The target was a bacterial YdhG-like domain-containing protein, or possibly one domain of it: MEQLILLENPKVALVFEAYPDHIRPKMLALRKLILETANELEDVQELEETLKWGEPSYIAKKGSTIRMDWKEKTPEHYALYFKCTSLLVTTFKDVFPDQFTYEGNRALIFKLEEKIPVRELKSCIKAALHYHKVKQLPSLGM

The starting design was a 65-residue minibinder: SSPEEIAAIRRELRPAYQQEYRATLAGYGLTPDGEDLTPAERAIVEGNKAQYEEDVEEDLREILQ

In silico complex, binder last:
């Protein structure tokens, strides 16, 4: 199995370090799921880790950007963000109507103590990481 | 695509990203029109405005492909 090439940005590490101690493990768990999903995809050989909107962001060549964030003003939630102009979150709502809390057409929202549905979340991450390969398929191939 | 078609696509893209920009700034306790910003707060407002504009242009390029 070919190893995923992660193109790291040191500024992203500083963002993870700045999260409160009780938040950081949750944000790192989302990062781990993104990296695991990318590594499972044969058509994703490189993943860029950078900042978009000041937030950790993950970009594959044929994909749509995934962002994650936690903010002090809303300390009880953390989130994955997807391009609001894509078909991603609207499709996730159709495929997984009862699995996630959604914000508009842009986000999956997680409460701090929520058990994340890993299989379903990895399906969402997969669709984003190769979005331009699947955007013409029914339900993004989900 | 004609300049008029490009302008129309950009106009259609802007509302979603304007909402994203406002929501992102609200996470910092800021608004796009805030006054008496510290240098750090101004950097957040301006940096996220630049990011919003970059995202609009990125989407436009993808549509025009």
């Amino acid at each position: 199995m070919e190893q995923l090439i992660l193109l790291e940005n040191p500024k992203v590490a500083l963002v993870f370090e700045a999260y409160p101690d009780h938040i950081r493990p949750k944000m790192l768990a989302l990062r781990k799921l993104i990296l695991e999903t990318a590594n499972e995809l044969e058509d994703v050989q490189e993943l860029e880790e950078t900042l978009k909107w000041g937030e950790p962001s993950y970009i594959a060549k044929k994909g749509s950007t995934i962002r994650m964030d936690w903010k002090e003003k809303t300390p009880e939630h953390y989130a994955l963000y997807f391009k609001c102009t894509s078909l991603l979150v609207t499709t996730f709502k159709d495929v997984f109507p009862d699995q996630f809390t959604y914000e508009g057409n842009r986000a999956l929202i997680f409460k701090l103590e929520e058990k994340i549905p890993v299989r379903e979340l990895k399906s969402c991450i997969k669709a984003a990481l190769h979005y331009h390969k699947v955007k013409q398929l029914p339900s993004l191939g989900m | 695509s004609s300049p008029e078609e490009i302008a129309a696509i950009r106009r259609e893209l802007r509302p979603a990203y304007q909402q994203e920009y406002r929501a992102t700034l609200a996470g910092y306790g800021l608004t796009p029109d805030g006054e008496d910003l510290t240098p750090a707060e101004r950097a957040i407002v301006e940096g996220n405005k630049a990011q919003y504009e970059e995202d609009v242009e990125e989407d436009l390029r993808e549509i025009l492909q």

The site lay mainly on strands and loops of the target, around the loop residue Trp53. Binder Glu20, Tyr21 and Thr24 from helix 1, and Asn48, Gln51, Tyr52 and Asp55 from helix 2, gathered around this tryptophan. Acidic binder residues paired with target Lys52, Arg67, Lys83 and Arg106, while binder Tyr17 lay against target Cys84 and Thr85.

Nothing was measured in a laboratory: structures and outcomes alike came from computational prediction. Each mutant was compared with the baseline, the best design up to that point, and its changes were carried forward only where stated.

## Mutant 1: position 23

With p.Ala23Leu, in helix 1, the design was expected to be a much stronger binder, and it became the baseline. Alanine had only grazed target Arg106, whereas leucine rested against it. Arginine offers a nonpolar stretch beneath its charged tip, and the longer side chain probably covered more of that surface.

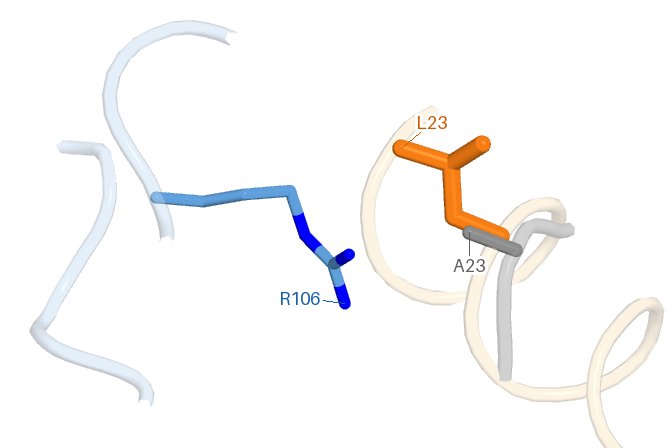
The p.Ala23Leu change beside target Arg106, with the old side chain in gray, the new one in orange and the target in blue. In every panel, a dashed line is a polar contact in that particular model; the description keeps to bonds found in a majority of the models.

## Mutant 2: position 48

The helix 2 change p.Asn48Phe was expected to give a comparable binder and was not kept. Phenylalanine lay against target Trp53, as asparagine had. Binder Tyr28 and Glu62 gained contacts with target Glu55 and His132, respectively, but binder Tyr52 lost its packing on Trp53, so gains and losses may have cancelled.

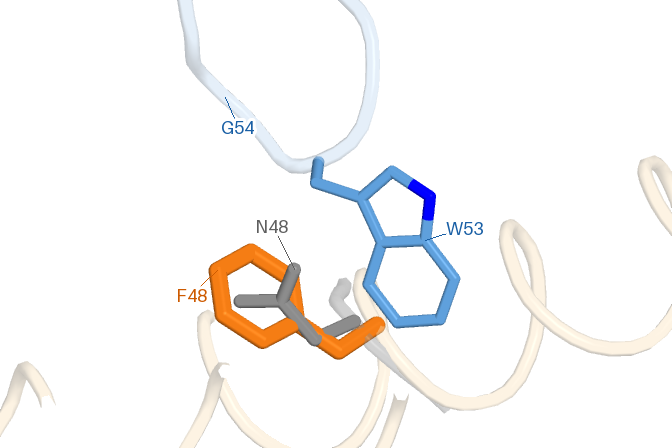
The p.Asn48Phe change with target Trp53 and Gly54.

## Mutant 3: position 17

A much weaker binder was expected from p.Tyr17Met, in helix 1. Tyrosine had covered target Cys84 and Thr85 and hydrogen-bonded to the latter; methionine merely brushed Trp53 and Thr85. The salt bridge from binder Glu54 to target Lys52 also disappeared. This loop seemed to favor a broad ring bearing a polar group over a flexible nonpolar chain.

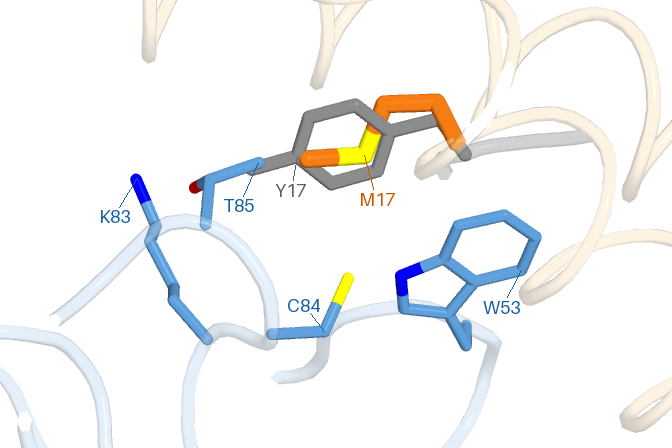
The p.Tyr17Met change among target Trp53, Lys83, Cys84 and Thr85.

## Mutant 4: position 23

The p.Leu23Ile mutant was expected to be a far weaker binder. Isoleucine still lay against target Arg106, so the contacts did not explain the drop. Branching next to the backbone may have suited the helix, or the fit to arginine, less well.

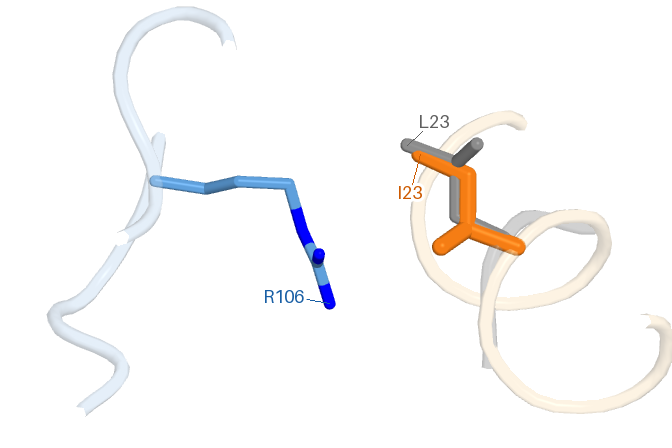
The p.Leu23Ile change beside target Arg106.

## Mutant 5: positions 27 and 48

Altering both helices with p.Gly27Asp + p.Asn48Met was expected to produce a much weaker binder. Aspartate formed a salt bridge with target Lys71, which glycine had scarcely reached, and methionine maintained the contact with target Trp53. However, binder Tyr17 came away from target Cys84, and binder Gln51 lost a hydrogen bond to the Trp53 backbone. These losses may have outweighed the new charge pair, although neither change was tested alone.

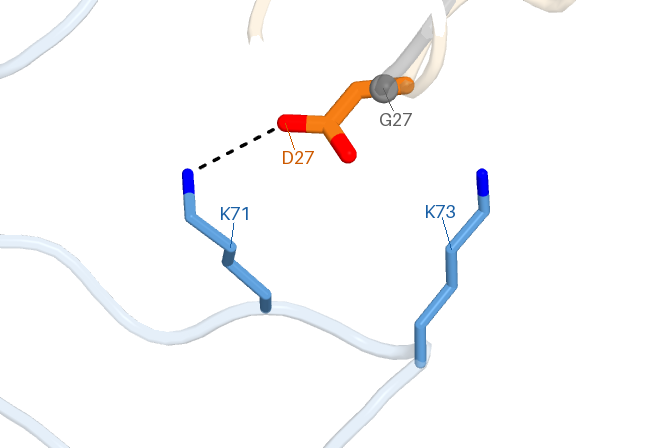
The p.Gly27Asp change near target Lys71 and Lys73, with the old binder laid onto the new pose.

## Mutant 6: position 21

The design carrying p.Tyr21Ile, in helix 1, was expected to be a weaker binder. Tyrosine had leaned on target Trp53, but isoleucine made no lasting contact with the target, and binder Tyr52 also lost its hold on the tryptophan. Thinner packing around Trp53 was the likely cost.

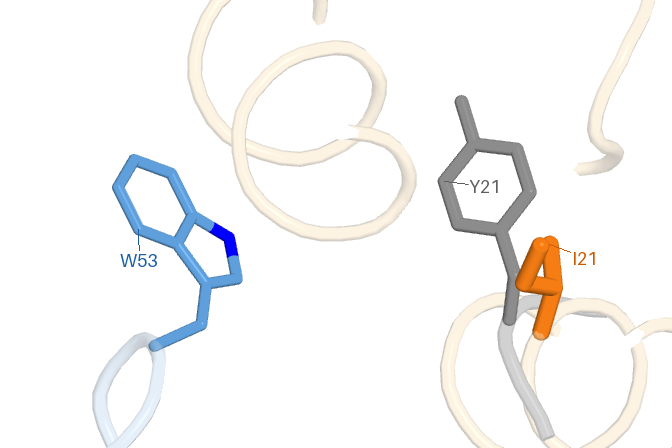
The p.Tyr21Ile change with target Trp53.

## Mutant 7: positions 17 and 55

For p.Tyr17Ser + p.Asp55Leu, the expectation was a far weaker binder. The complex could not be modelled reliably, leaving the new contacts unknown. Serine lacked the ring that had covered target Cys84 and Thr85, and a leucine side chain could not replace aspartate's hydrogen bond to target Trp53. Either loss could have contributed.

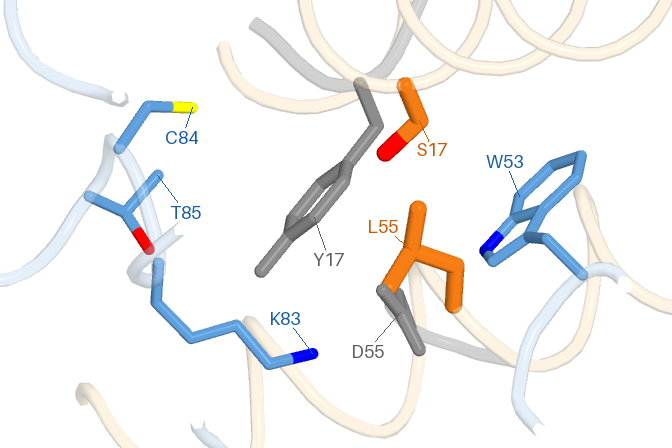
The p.Tyr17Ser + p.Asp55Leu changes with target Trp53, Lys83, Cys84 and Thr85.

## Mutant 8: positions 20 and 26

The helix 1 pair p.Glu20His + p.Ala26Asp was expected to yield a much weaker binder, and its placement on the target was uncertain. Glu20 had formed salt bridges with target Arg67 and Arg106, whereas Ala26 had only skimmed target Lys73. Replacing the acid with a mostly neutral histidine was a plausible cause, though the two effects were not separated.

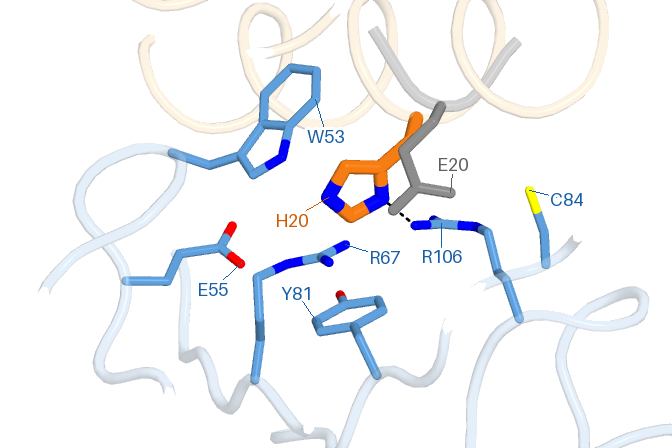
The p.Glu20His change among target residues including Trp53, Arg67 and Arg106.

## Mutant 9: position 23

After p.Leu23Glu, the design was expected to be a much weaker binder. Glutamate retained the packing on target Arg106 and added a salt bridge, but it also brought negative charge close to target Glu103, and binder Asp55 lost its packing on target Trp53. Repulsion and the cost of partly burying a charge may have exceeded the benefit.

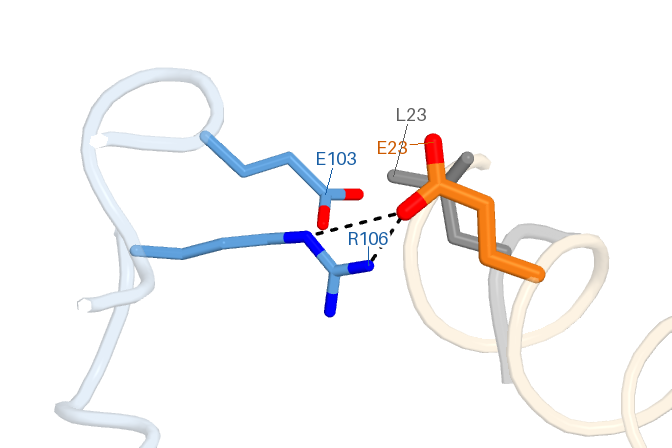
The p.Leu23Glu change with target Glu103 and Arg106.

## Mutant 10: positions 13 and 27

A far weaker binder was expected from p.Leu13Ser + p.Gly27Trp, for which no dependable complex emerged. Both original residues, in helix 1, had made only glancing contacts: Leu13 with target Thr85, and Gly27 with target Lys71, Glu72 and Lys73. Tryptophan might have crowded that loop, or serine might have destabilized the helix, but the contacts could not settle this.

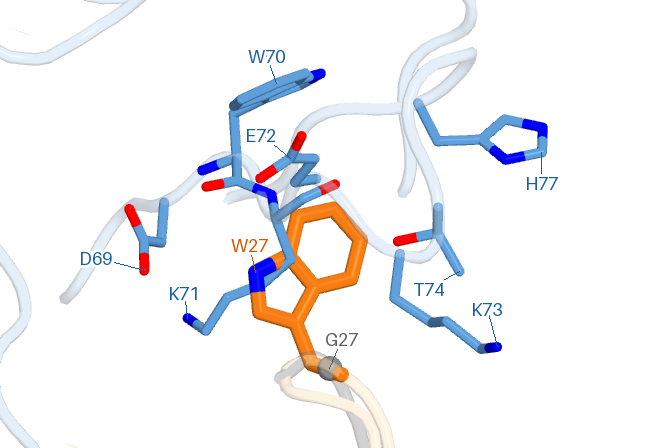
The p.Gly27Trp change near target Lys71, Glu72 and Lys73, with the mutant laid onto the baseline's pose.

## Mutant 11: position 55

The charge reversal p.Asp55Lys, in helix 2, was expected to make a much weaker binder. Aspartate had both touched and hydrogen-bonded to target Trp53; the mutant could not be positioned with confidence. Lysine's charged side chain cannot accept a hydrogen bond and was probably ill suited to an already basic site.

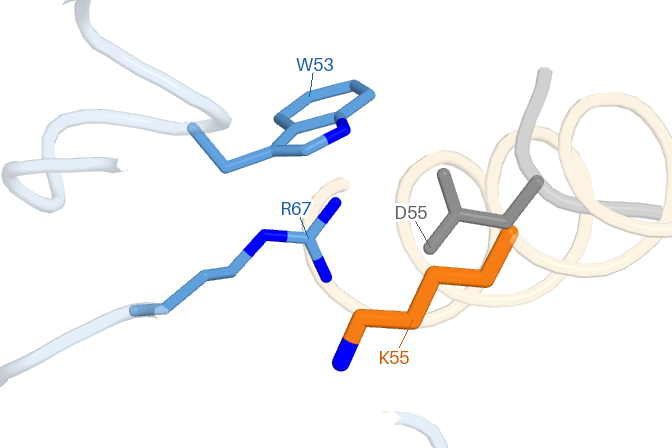
The p.Asp55Lys change with target Trp53 and Arg67.

## Mutant 12: positions 20 and 58

The p.Glu20Asp + p.Glu58Lys mutant was expected to be a far weaker binder, and its binding geometry was unresolved. Aspartate kept the charge at position 20 but shortened its reach toward target Arg67 and Arg106. Lysine put a positive charge where Glu58 had paired with target Lys83. Either change, or both, could have been responsible.

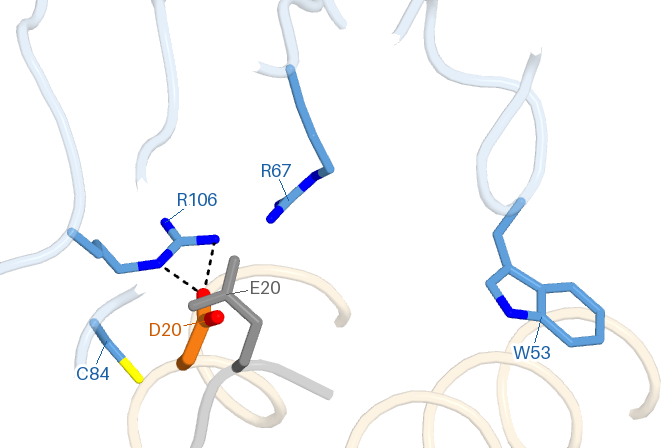
The p.Glu20Asp change among target Trp53, Arg67, Cys84 and Arg106.

## Mutant 13: position 58

A binder of similar strength was expected from p.Glu58Gln, in helix 2, and the baseline stood. The salt bridge to target Lys83 gave way to a faint contact. That pairing therefore appeared dispensable, perhaps because binder Asp59 engaged the same lysine.

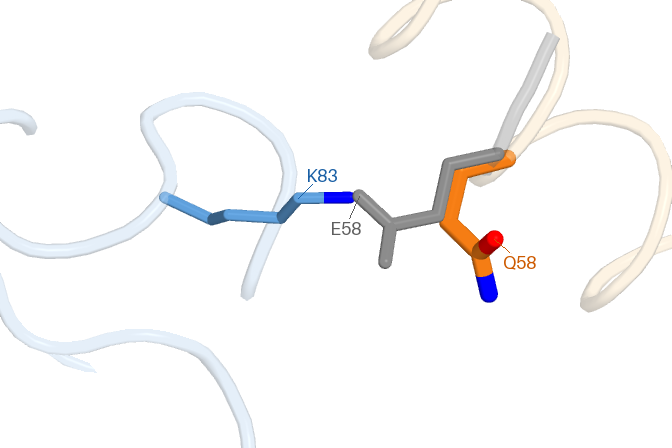
The p.Glu58Gln change beside target Lys83.

## Mutant 14: positions 20 and 21

Together, p.Glu20Ile + p.Tyr21Phe were expected to give a much weaker binder, with no trustworthy arrangement on the target. Both original residues had contacted target Trp53. Phenylalanine preserved the ring, whereas isoleucine removed the charge that had engaged target Arg67 and Arg106. Position 20 was thus the likelier cause, although it was never changed alone.

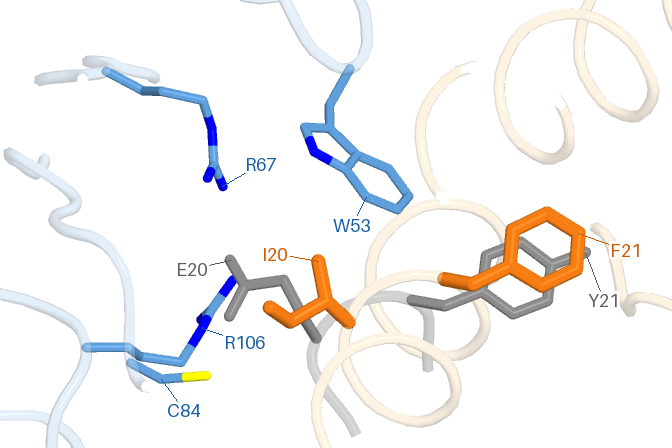
The p.Glu20Ile + p.Tyr21Phe changes with target Trp53, Arg67, Cys84 and Arg106.

## Mutant 15: position 51

The design carrying p.Gln51Asp, in helix 2, was expected to be a stronger binder and became the baseline. Like glutamine, aspartate lay against target Lys52 and Trp53 and hydrogen-bonded to the Trp53 backbone. The new contacts arose elsewhere: binder Asp55 formed a salt bridge with Lys52, while binder Tyr28 and Glu62 hydrogen-bonded to the Trp53 backbone and target His132, respectively. A shorter, acidic side chain may have helped the helix settle beside the lysine.

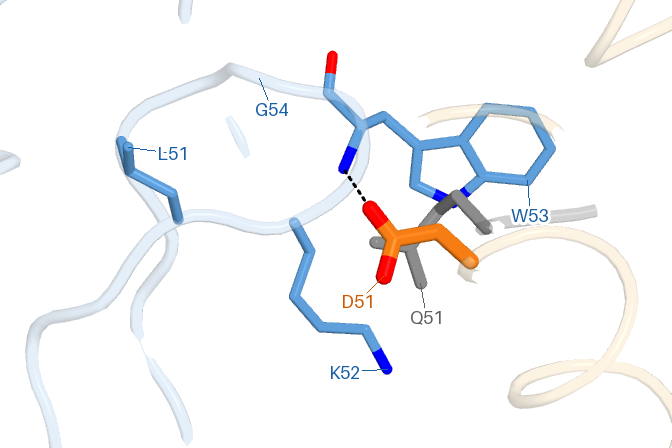
The p.Gln51Asp change beside target Leu51, Lys52, Trp53 and Gly54.

## Mutant 16: positions 21 and 52

A stronger binder was expected from p.Tyr21Leu + p.Tyr52Ala, and both changes were kept. The smaller side chains, one on each helix, still met target Trp53, although binder Tyr28 lost its hydrogen bond to that residue's backbone. The contacts offered no clear reason for the gain. Leucine and alanine may have fitted around the tryptophan more comfortably than two tyrosines, but neither could be credited separately.

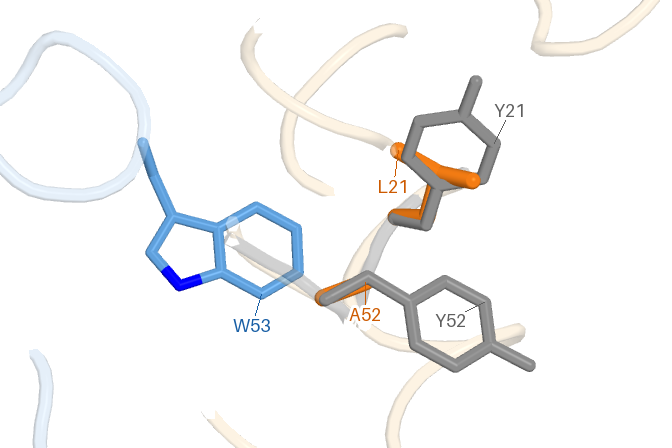
The p.Tyr21Leu + p.Tyr52Ala changes with target Trp53.

## What the predictions favored

The best design, p.Tyr21Leu + p.Ala23Leu + p.Gln51Asp + p.Tyr52Ala, was expected to be a much stronger binder than the starting design: SSPEEIAAIRRELRPAYQQELRLTLAGYGLTPDGEDLTPAERAIVEGNKADAEEDVEEDLREILQ

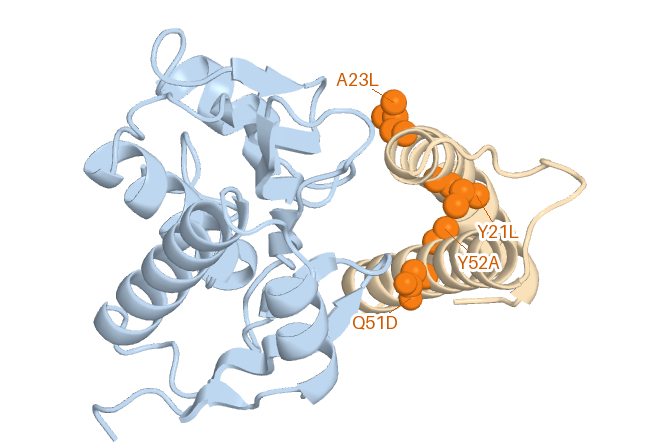
The final complex, with the target in pale blue, the binder in pale orange and side chains differing from the start as orange spheres.

The predictions favored a binder that enclosed target Trp53 and met the surrounding basic residues with acids. On helix 1, this meant a tyrosine at 17 against target Cys84 and Thr85, a glutamate at 20 spanning target Arg67 and Arg106, and a leucine at 23 along Arg106. On helix 2, it meant aspartates at 51 and 55 beside target Lys52 and Trp53; Asp59 engaged target Lys83 and Thr85 but was never varied. Packing on the tryptophan did not require large rings, since leucine at 21 with alanine at 52 was preferred to two tyrosines. Phenylalanine at 48 and glutamine at 58 were tolerated without benefit.

Among single changes, the predictions disfavored methionine at 17, isoleucine at 21 or 23, glutamate at 23 and lysine at 55. Replacing binder Glu20 or enlarging Gly27 also appeared risky, although that evidence came only from paired changes. An added salt bridge was no guarantee of stronger predicted binding when it came with a nearby like charge or the loss of existing contacts.